Q: The target is a thioredoxin from Bacteroidota, with this sequence: MIAKFKNIINCKRPVLVDFYADWCGPCKQMPPILKQVKSELTENIKIIKVDVDRNPNIASKYKIRSIPTLMLFKDGELKWSGMGVRPASEVKSIVEQYL

The starting minibinder is: GPYELTEEDRERLRRALEEMRRARSGREAFRIFRRAMSEVSEGWAGAPEAIMLYRVIREMVRRGASAEELVRLFEAALRGDFEPLRRARRELAR

Co-folded model of the target and the binder:
């Protein structure tokens, strides 16, 4: 899992990662936000979701202390992270800084 | 702070707690707890203490914990007392 994750984020295209859990009420607000971001940025962004309960090693490595948490990677490097639910316009603006 | 509960969410969780008290098993109480956590709209359900609470309760249930044991931790957490949770976590690590 962690090795596969490292391969996924090692990408020239920005990779936006949504750390979530199924039991987390506020996490349910993220899917429509991410759908909007993906629809506006299309192939310029890759979006993946990581369930922190099924991927404890990944959550531990990136020190996920709260959920939802978004992280933006490019070329395998963490460029930005944000805790909590954020509007699609903010997320899009952040991703655009790294296109 | 950013992990505070609204009065509505707090009442929702208190109602779930009472439902858990009437549960016939730890597994039934856990299902009630999990549903309640998923229904909280505020960030509390995603806070570090809430994540620890969920994980500790889940492991306690896997080890056969009773509904009463789960209620004790959840009730304390709702009043902001996380020491029972930390103690339970340490005991699970042994």
């Amino acid at each position: 899992m962690i090795a596969k994750f490292k391969n996924i984020i090692n990408c020239k295209r920005p990779v936006l990662v949504d750390f979530y859990a199924d039991w987390c009420g506020p996490c349910k607000q993220m899917p429509p936000i991410l759908k909007q971001v993906k629809s506006e940025l299309t192939e310029n962004i890759k979006i993946i979701k990581v369930d922190v309960d099924r991927n404890p090693n990944i959550a531990s490595k990136y020190k996920i202390r709260s959920i939802p948490t978004l992280m933006l990677f490019k070329d395998g490097e963490l460029k930005w992270s944000g805790m909590g639910v954020r509007p699609a316009s903010e997320v899009k603006s952040i991703v655009e800084q790294y296109l | 702070g950013p992990y505070e509960l609204t009065e509505e969410d707090r009442e929702r969780l208190r109602r779930a707690l009472e439902e858990m008290r009437r549960a016939r098993s730890g597994r039934e109480a856990f299902r009630i707890f999990r549903r309640a956590m998923s229904e909280v709209s505020e960030g509390w359900a995603g806070a570090p203490e809430a994540i620890m609470l969920y994980r500790v309760i889940r492991e306690m249930v896997r080890r056969g914990a009773s509904a009463e044991e789960l209620v004790r931790l959840f009730e304390a957490a709702l009043r902001g007392d996380f020491e029972p949770l930390r103690r339970a976590r340490r005991e699970l690590a042994r």

A: Every structure and outcome discussed here is a computed prediction, and none comes from a binding experiment.

Q: What does p.Ser41Pro do, in the loop after the binder's second helix?

A: It ranks better than the starting design, which makes it the incumbent. Serine and proline both keep a hydrogen bond involving the backbone with the target's Gln29, so the contacts leave the gain unexplained. Proline restricts the backbone and may steady the loop in a useful shape.

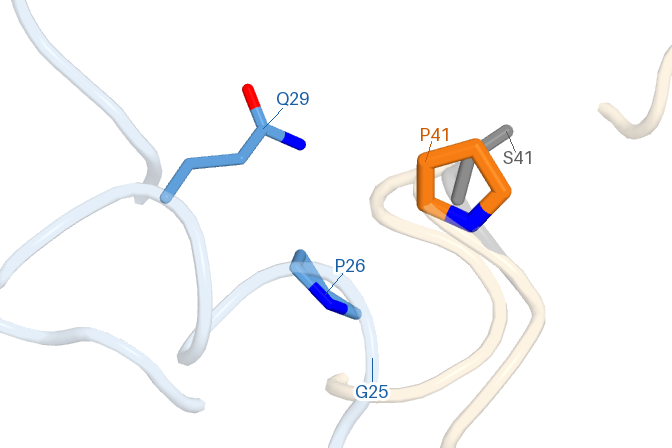
The p.Ser41Pro swap near target Gly25, Pro26 and Gln29, with the old side chain gray, the new one orange and target residues blue. Throughout, dashed lines are the polar contacts of just the one model drawn; some don't hold up in repeat predictions, and the text doesn't count them.

Q: What about p.Gly43Asp, in the same loop?

A: It scores far below the incumbent. Gly43 only grazes the target's Pro26, yet with aspartate the binder has no reliable predicted placement. The loop may need a backbone bend that glycine allows, or may accommodate a charge poorly.

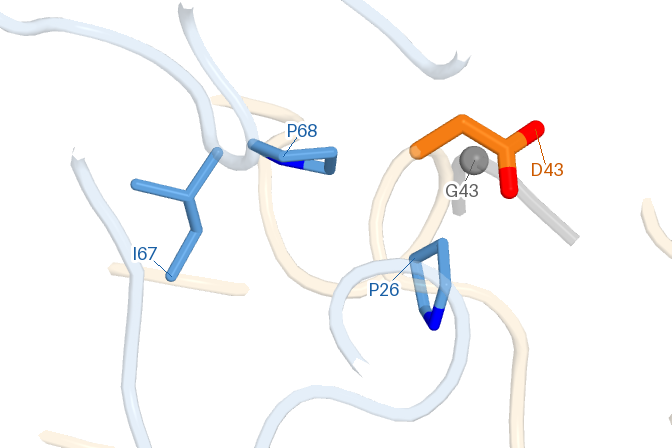
The p.Gly43Asp variant overlaid on the earlier pose, with target Pro26, Ile67 and Pro68.

Q: How does p.Tyr3Lys fare, near the binder's N-terminus?

A: The predicted effect is strongly negative. In the incumbent, Tyr3 just brushes the target's Ser66, while lysine makes no consistent contact with the target. So light a touch hardly explains the loss; perhaps the ring also supports the binder's own structure.

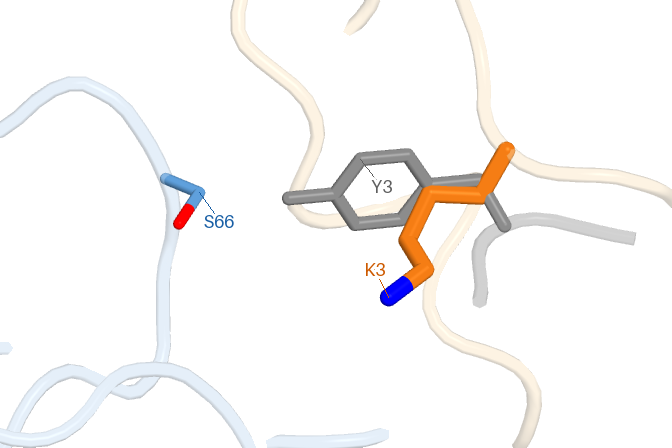
The p.Tyr3Lys swap with target Ser66.

Q: And p.Met37Val, in the second helix?

A: That ranks far worse. Met37 rests against the target's Trp23 and forms a backbone-to-backbone hydrogen bond with Gly25, whereas the valine variant cannot be placed with confidence. Valine is shorter, branches near the backbone and suits helices less well, so it may disturb both the packing and the backbone geometry.

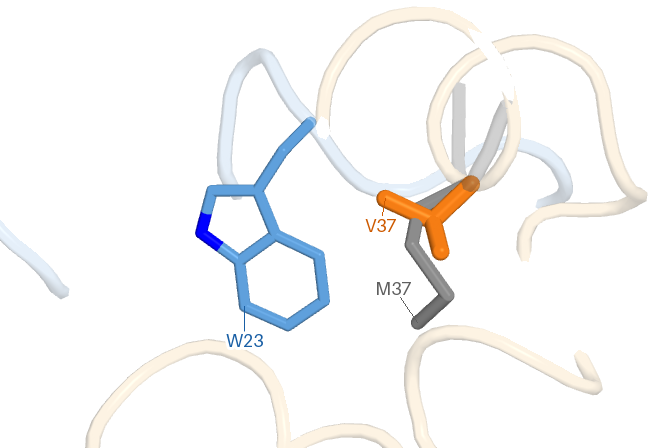
The p.Met37Val variant overlaid on the earlier pose, with target Trp23.

Q: What happens with p.Ser38Tyr, one position along?

A: It scores below the incumbent. Ser38 packs against the target's Trp23, pairs with it through a backbone-to-backbone hydrogen bond, and has a backbone-mediated bond to Lys28. Tyrosine keeps these and adds packing against Lys28, while the binder's Tyr3 gains packing and a hydrogen bond with target Ser66. The contacts do not account for the drop, which shows that a longer contact list need not mean a better design.

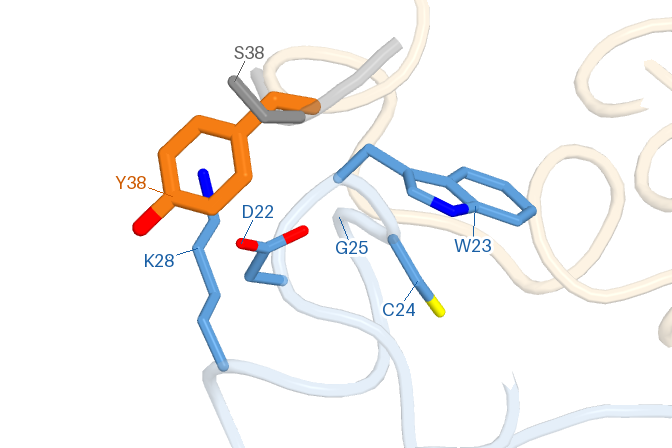
The p.Ser38Tyr swap with target Asp22, Trp23, Cys24, Gly25 and Lys28.

Q: How does p.Ala47Gln do, just before the third helix?

A: It ranks far worse. Ala47 lightly touches the target's Arg65 and Ser66, and glutamine leaves the docking uncertain. There may be too little room for a long side chain where the binder's loop passes these residues.

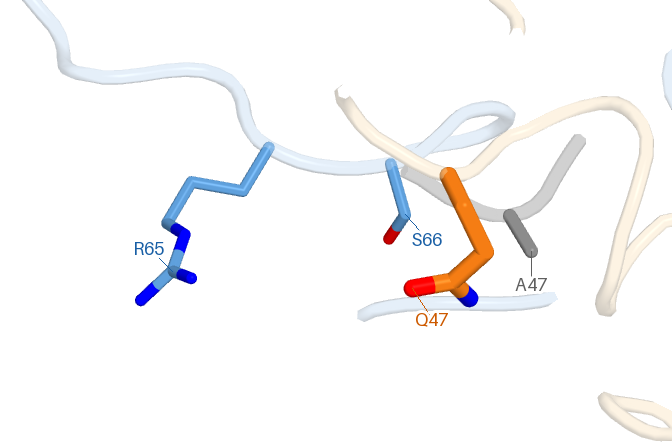
The p.Ala47Gln swap with target Arg65 and Ser66.

Q: And its neighbor, with p.Gly46Leu?

A: The predicted effect is negative, and large. Gly46 makes a backbone-to-backbone hydrogen bond with the target's Ile67; with leucine, no dependable complex emerges. Such a bond needs the chains to approach closely, which a bulky side chain probably prevents.

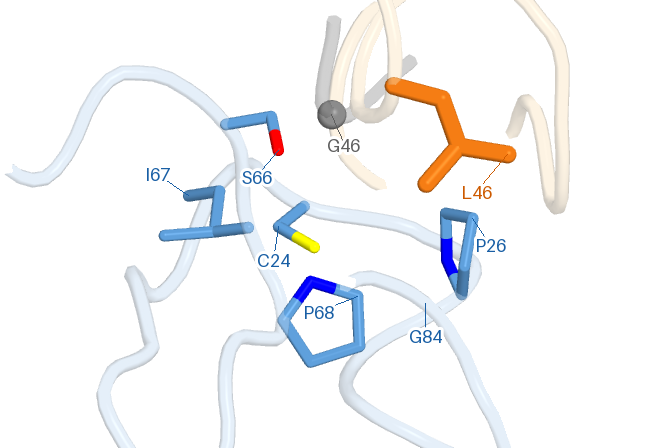
The p.Gly46Leu swap with target Cys24, Pro26, Ser66, Ile67, Pro68 and Gly84.

Q: What does p.Ala50Val do, in the third helix?

A: It scores far below the incumbent. Ala50 has only marginal contact with the target's Trp23, but the valine variant has no convincing pose. The interface offers little explanation. Valine's branched bulk might upset the helix or its packing within the binder.

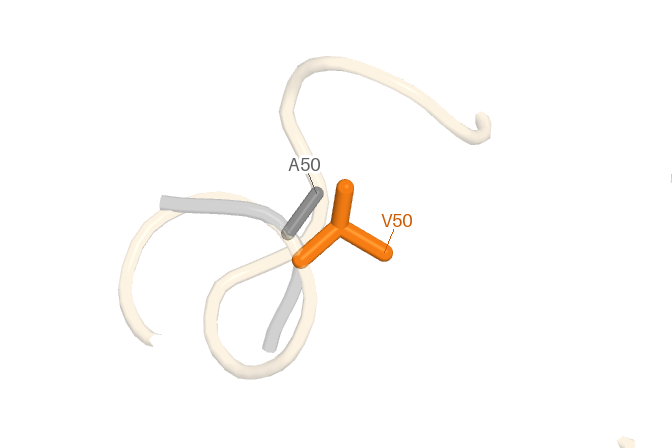
The p.Ala50Val variant overlaid on the earlier pose, with no target residue near enough to draw.

Q: What about p.Arg55Tyr, further along that helix?

A: This variant ranks far worse. Arg55 forms a salt bridge with the target's Asp53, and with tyrosine the predicted arrangement becomes unreliable. A neutral ring cannot pair charges with aspartate, which may contribute to the loss.

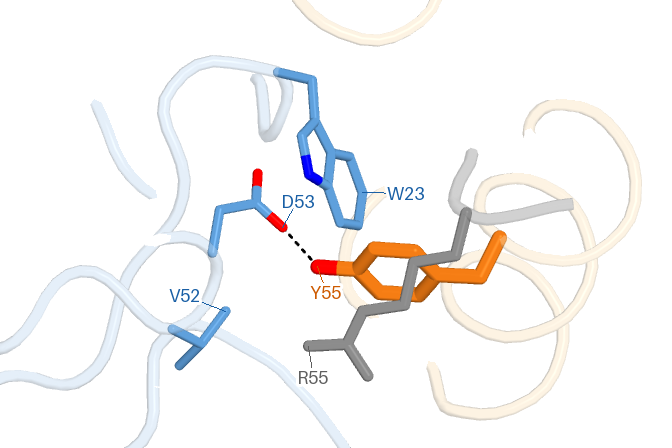
The p.Arg55Tyr swap with target Trp23, Val52 and Asp53.

Q: Back in the loop, how does p.Ala45Ser fare?

A: Its predicted effect is strongly negative. Ala45 sits against the target's Pro26, while the serine variant finds no trustworthy position. A methyl group suits proline's nonpolar ring, and an added hydroxyl may be costly to bury there without a partner.

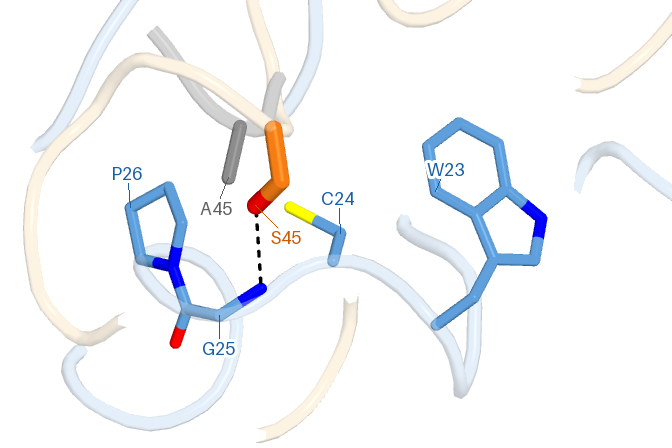
The p.Ala45Ser swap with target Trp23, Cys24, Gly25 and Pro26.

Q: And p.Glu42Leu?

A: It scores far below the incumbent. Glu42 merely skims the target's Pro26, and leucine leaves the binding mode unresolved. That faint contact does not explain the result, though an exposed loop position may favor a polar residue.

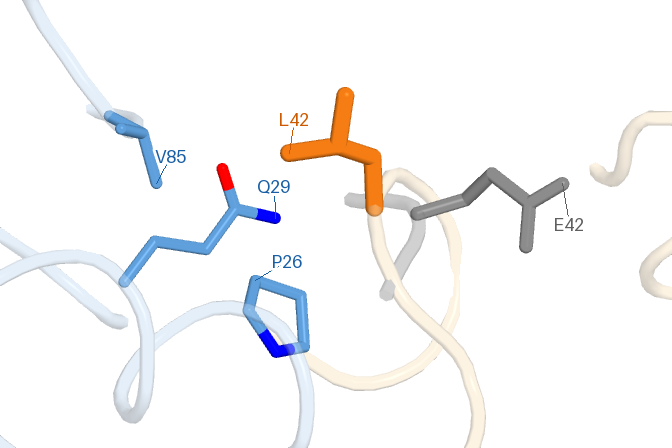
The p.Glu42Leu swap with target Pro26, Gln29 and Val85.

Q: What comes of p.Tyr54Arg, in the third helix?

A: It ranks far worse. Tyr54 lies against the target's Trp23, and the arginine variant cannot be docked confidently. Although the target's acidic Asp53 is nearby, a flexible positive side chain seems a poor substitute for an aromatic ring against tryptophan.

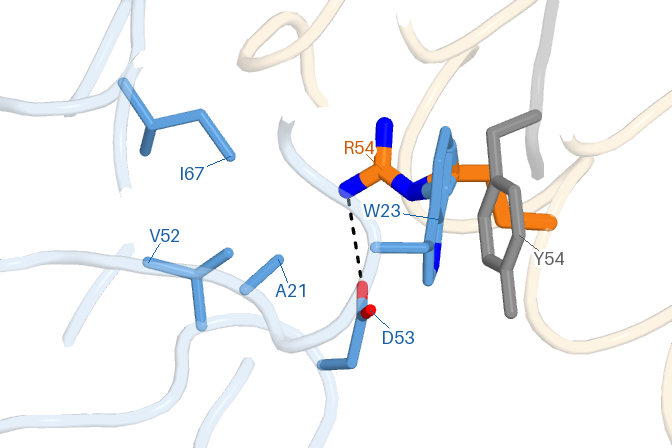
The p.Tyr54Arg swap with target Ala21, Trp23, Val52, Asp53 and Ile67.

Q: How about p.Arg34Gly, in the second helix?

A: The predicted effect is heavily negative. In the incumbent, Arg34 only brushes the target's Asp22 and Trp23; with glycine, the placement is doubtful. Glycine removes that touch and tends to loosen helices, so it may unsettle the stretch carrying the binder's Met37 and Ser38.

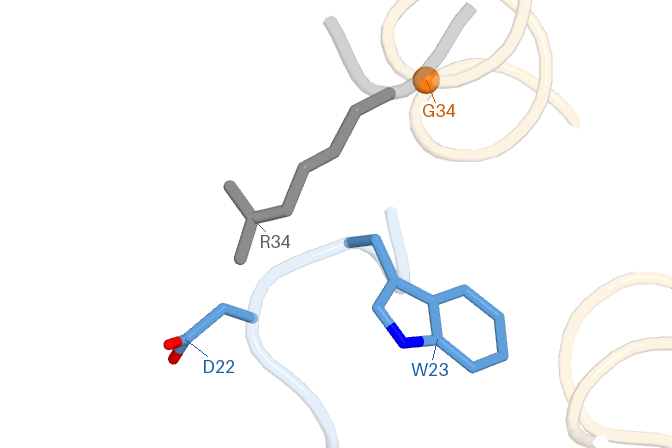
The p.Arg34Gly swap with target Asp22 and Trp23.

Q: What does p.Ala47Gly do?

A: It scores above the incumbent and takes its place, with Pro41 carried along. Like alanine, glycine makes only faint contact with the target's Arg65 and Ser66, and the binder's Met37 actually loses its packing against Trp23. No new contact explains the gain. Together with the glutamine trial, it suggests that this position favors minimal bulk or a freer backbone.

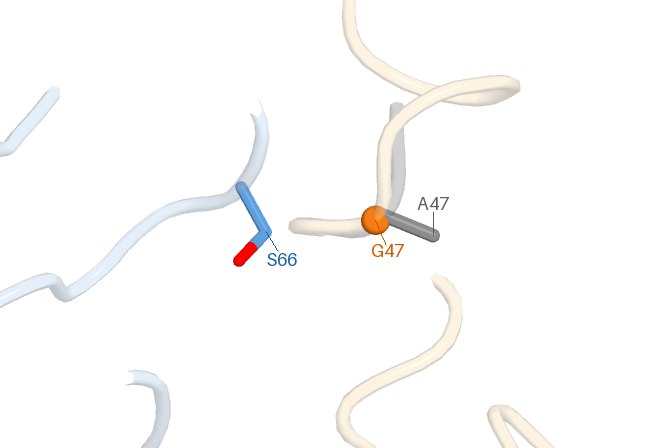
The p.Ala47Gly swap with target Ser66.

Q: On that design, how does p.Tyr54Leu fare?

A: It ranks far worse. Tyrosine's packing against the target's Trp23 gives way to a complex with no reliable pose. Since neither leucine nor arginine stands in for it, the position probably needs more than hydrophobicity or length: the flat ring, perhaps with its hydroxyl.

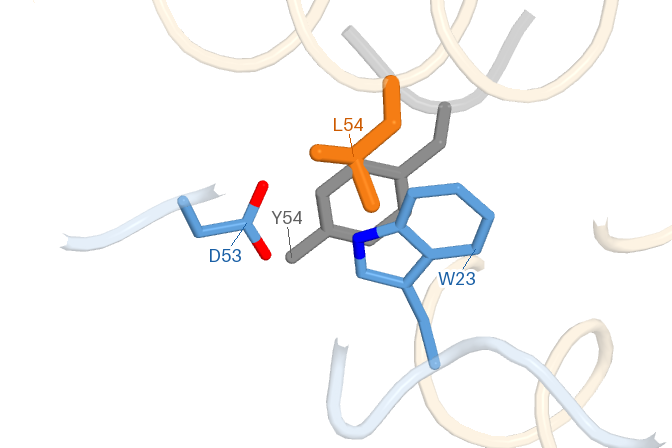
The p.Tyr54Leu swap with target Trp23 and Asp53.

Q: And p.Arg55Tyr, now with Gly47 in place?

A: It scores below the incumbent, though less severely than before. Here Arg55 only grazes the target's Val52 and Asp53. Tyrosine packs against Trp23 and Asp53 and hydrogen-bonds to Asp53, and the binder's Arg34 gains packing against Trp23. These additions do not explain a decline. Both trials are consistent with a preference for positive charge near Asp53, even without a steady salt bridge.

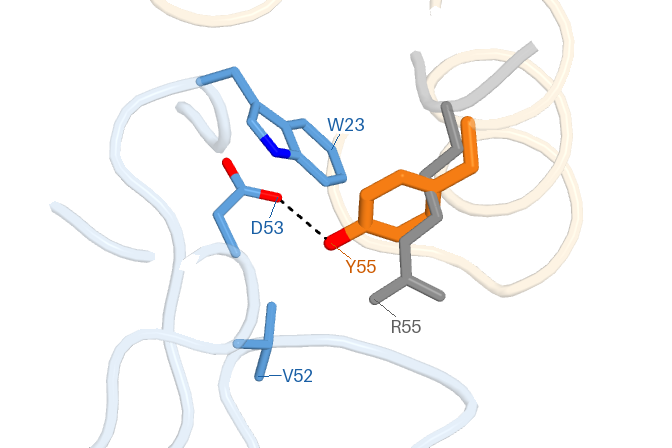
The p.Arg55Tyr swap in the Gly47 design, with target Trp23, Val52 and Asp53.

Q: What about p.Ile51Tyr, also in the third helix?

A: The predicted effect is positive and large, and this becomes the incumbent. Ile51 packs against the target's Trp23, Ser66 and Ile67. Tyrosine keeps these partners and extends to Val52, Ile64 and Arg65. Elsewhere, the binder's Arg34 gains packing against Trp23, and its Pro48 against Ser66. The larger ring appears to fill a mostly nonpolar hollow that isoleucine only partly occupies.

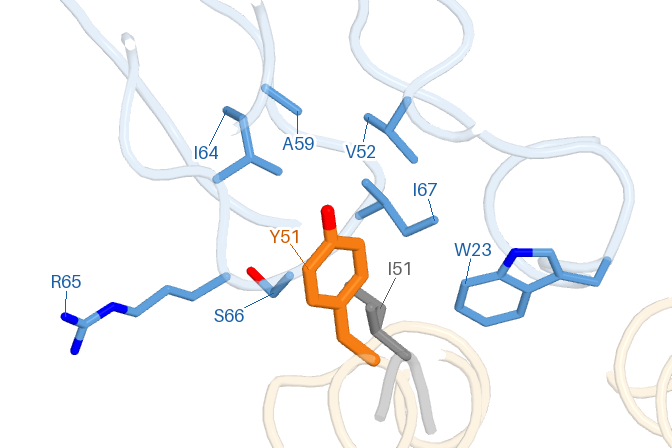
The p.Ile51Tyr swap with target Trp23, Val52, Ala59, Ile64, Arg65, Ser66 and Ile67.

Q: And p.Tyr51Gln?

A: It ranks far worse than the incumbent. Tyrosine's broad packing, from the target's Trp23 across to Ile67, is replaced by an uncertain pose. Glutamine lacks the nonpolar surface of either isoleucine or tyrosine, and its amide is probably ill suited to this hollow.

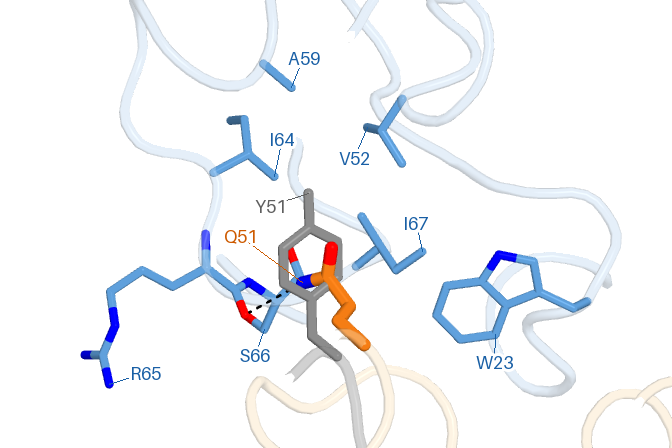
The p.Tyr51Gln swap with target Trp23, Val52, Ala59, Ile64, Arg65, Ser66 and Ile67.

Q: Which design comes out best overall?

A: The one carrying p.Ser41Pro+p.Ala47Gly+p.Ile51Tyr. It ranks far better than the start, and its interface is predicted with confidence.

Its sequence is: GPYELTEEDRERLRRALEEMRRARSGREAFRIFRRAMSEVPEGWAGGPEAYMLYRVIREMVRRGASAEELVRLFEAALRGDFEPLRRARRELAR

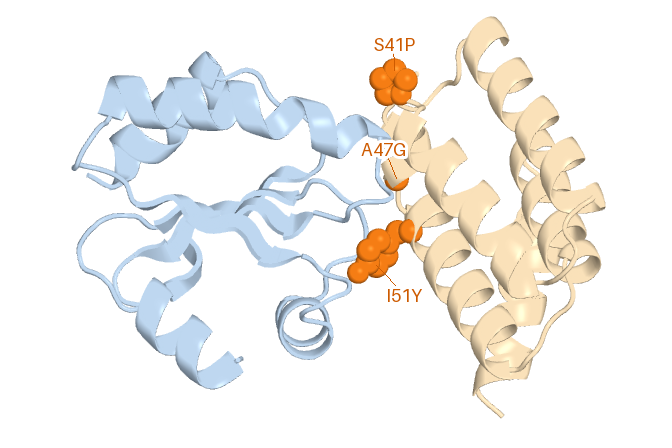
The final complex, with the target pale blue, the binder pale orange and the side chains that differ from the start as orange spheres.

Q: What does this target want from a binder?

A: The predictions favor packing around the target's Trp23, supplied by the binder's Arg34, Ser38, Tyr51 and Tyr54. Position 51 does best with a large aromatic side chain that also reaches target Val52 and the stretch from Ile64 to Ile67. Position 54 favors tyrosine, which in the final design also hydrogen-bonds to target Asp53. Positive charge seems to suit that aspartate: the binder's Arg58 forms a salt bridge with it, although that position is not varied, and arginine is preferred to tyrosine at 55.

They also favor a close backbone fit, with binder Met37 bonded to target Gly25, Ser38 to Trp23 and Lys28, Pro41 to Gln29, and Gly46 to Ile67. The binder's loop does best with proline at 41, glycine at 43, 46 and 47, and a small nonpolar Ala45 against target Pro26.

The swaps to avoid, by these predictions, add bulk in that loop or at 38 and 50, put valine at 37, or remove the rings at 51 and 54. Even lightly touching binder residues such as Tyr3 and Glu42 are sensitive to replacement, and extra contacts alone do not ensure stronger predicted binding.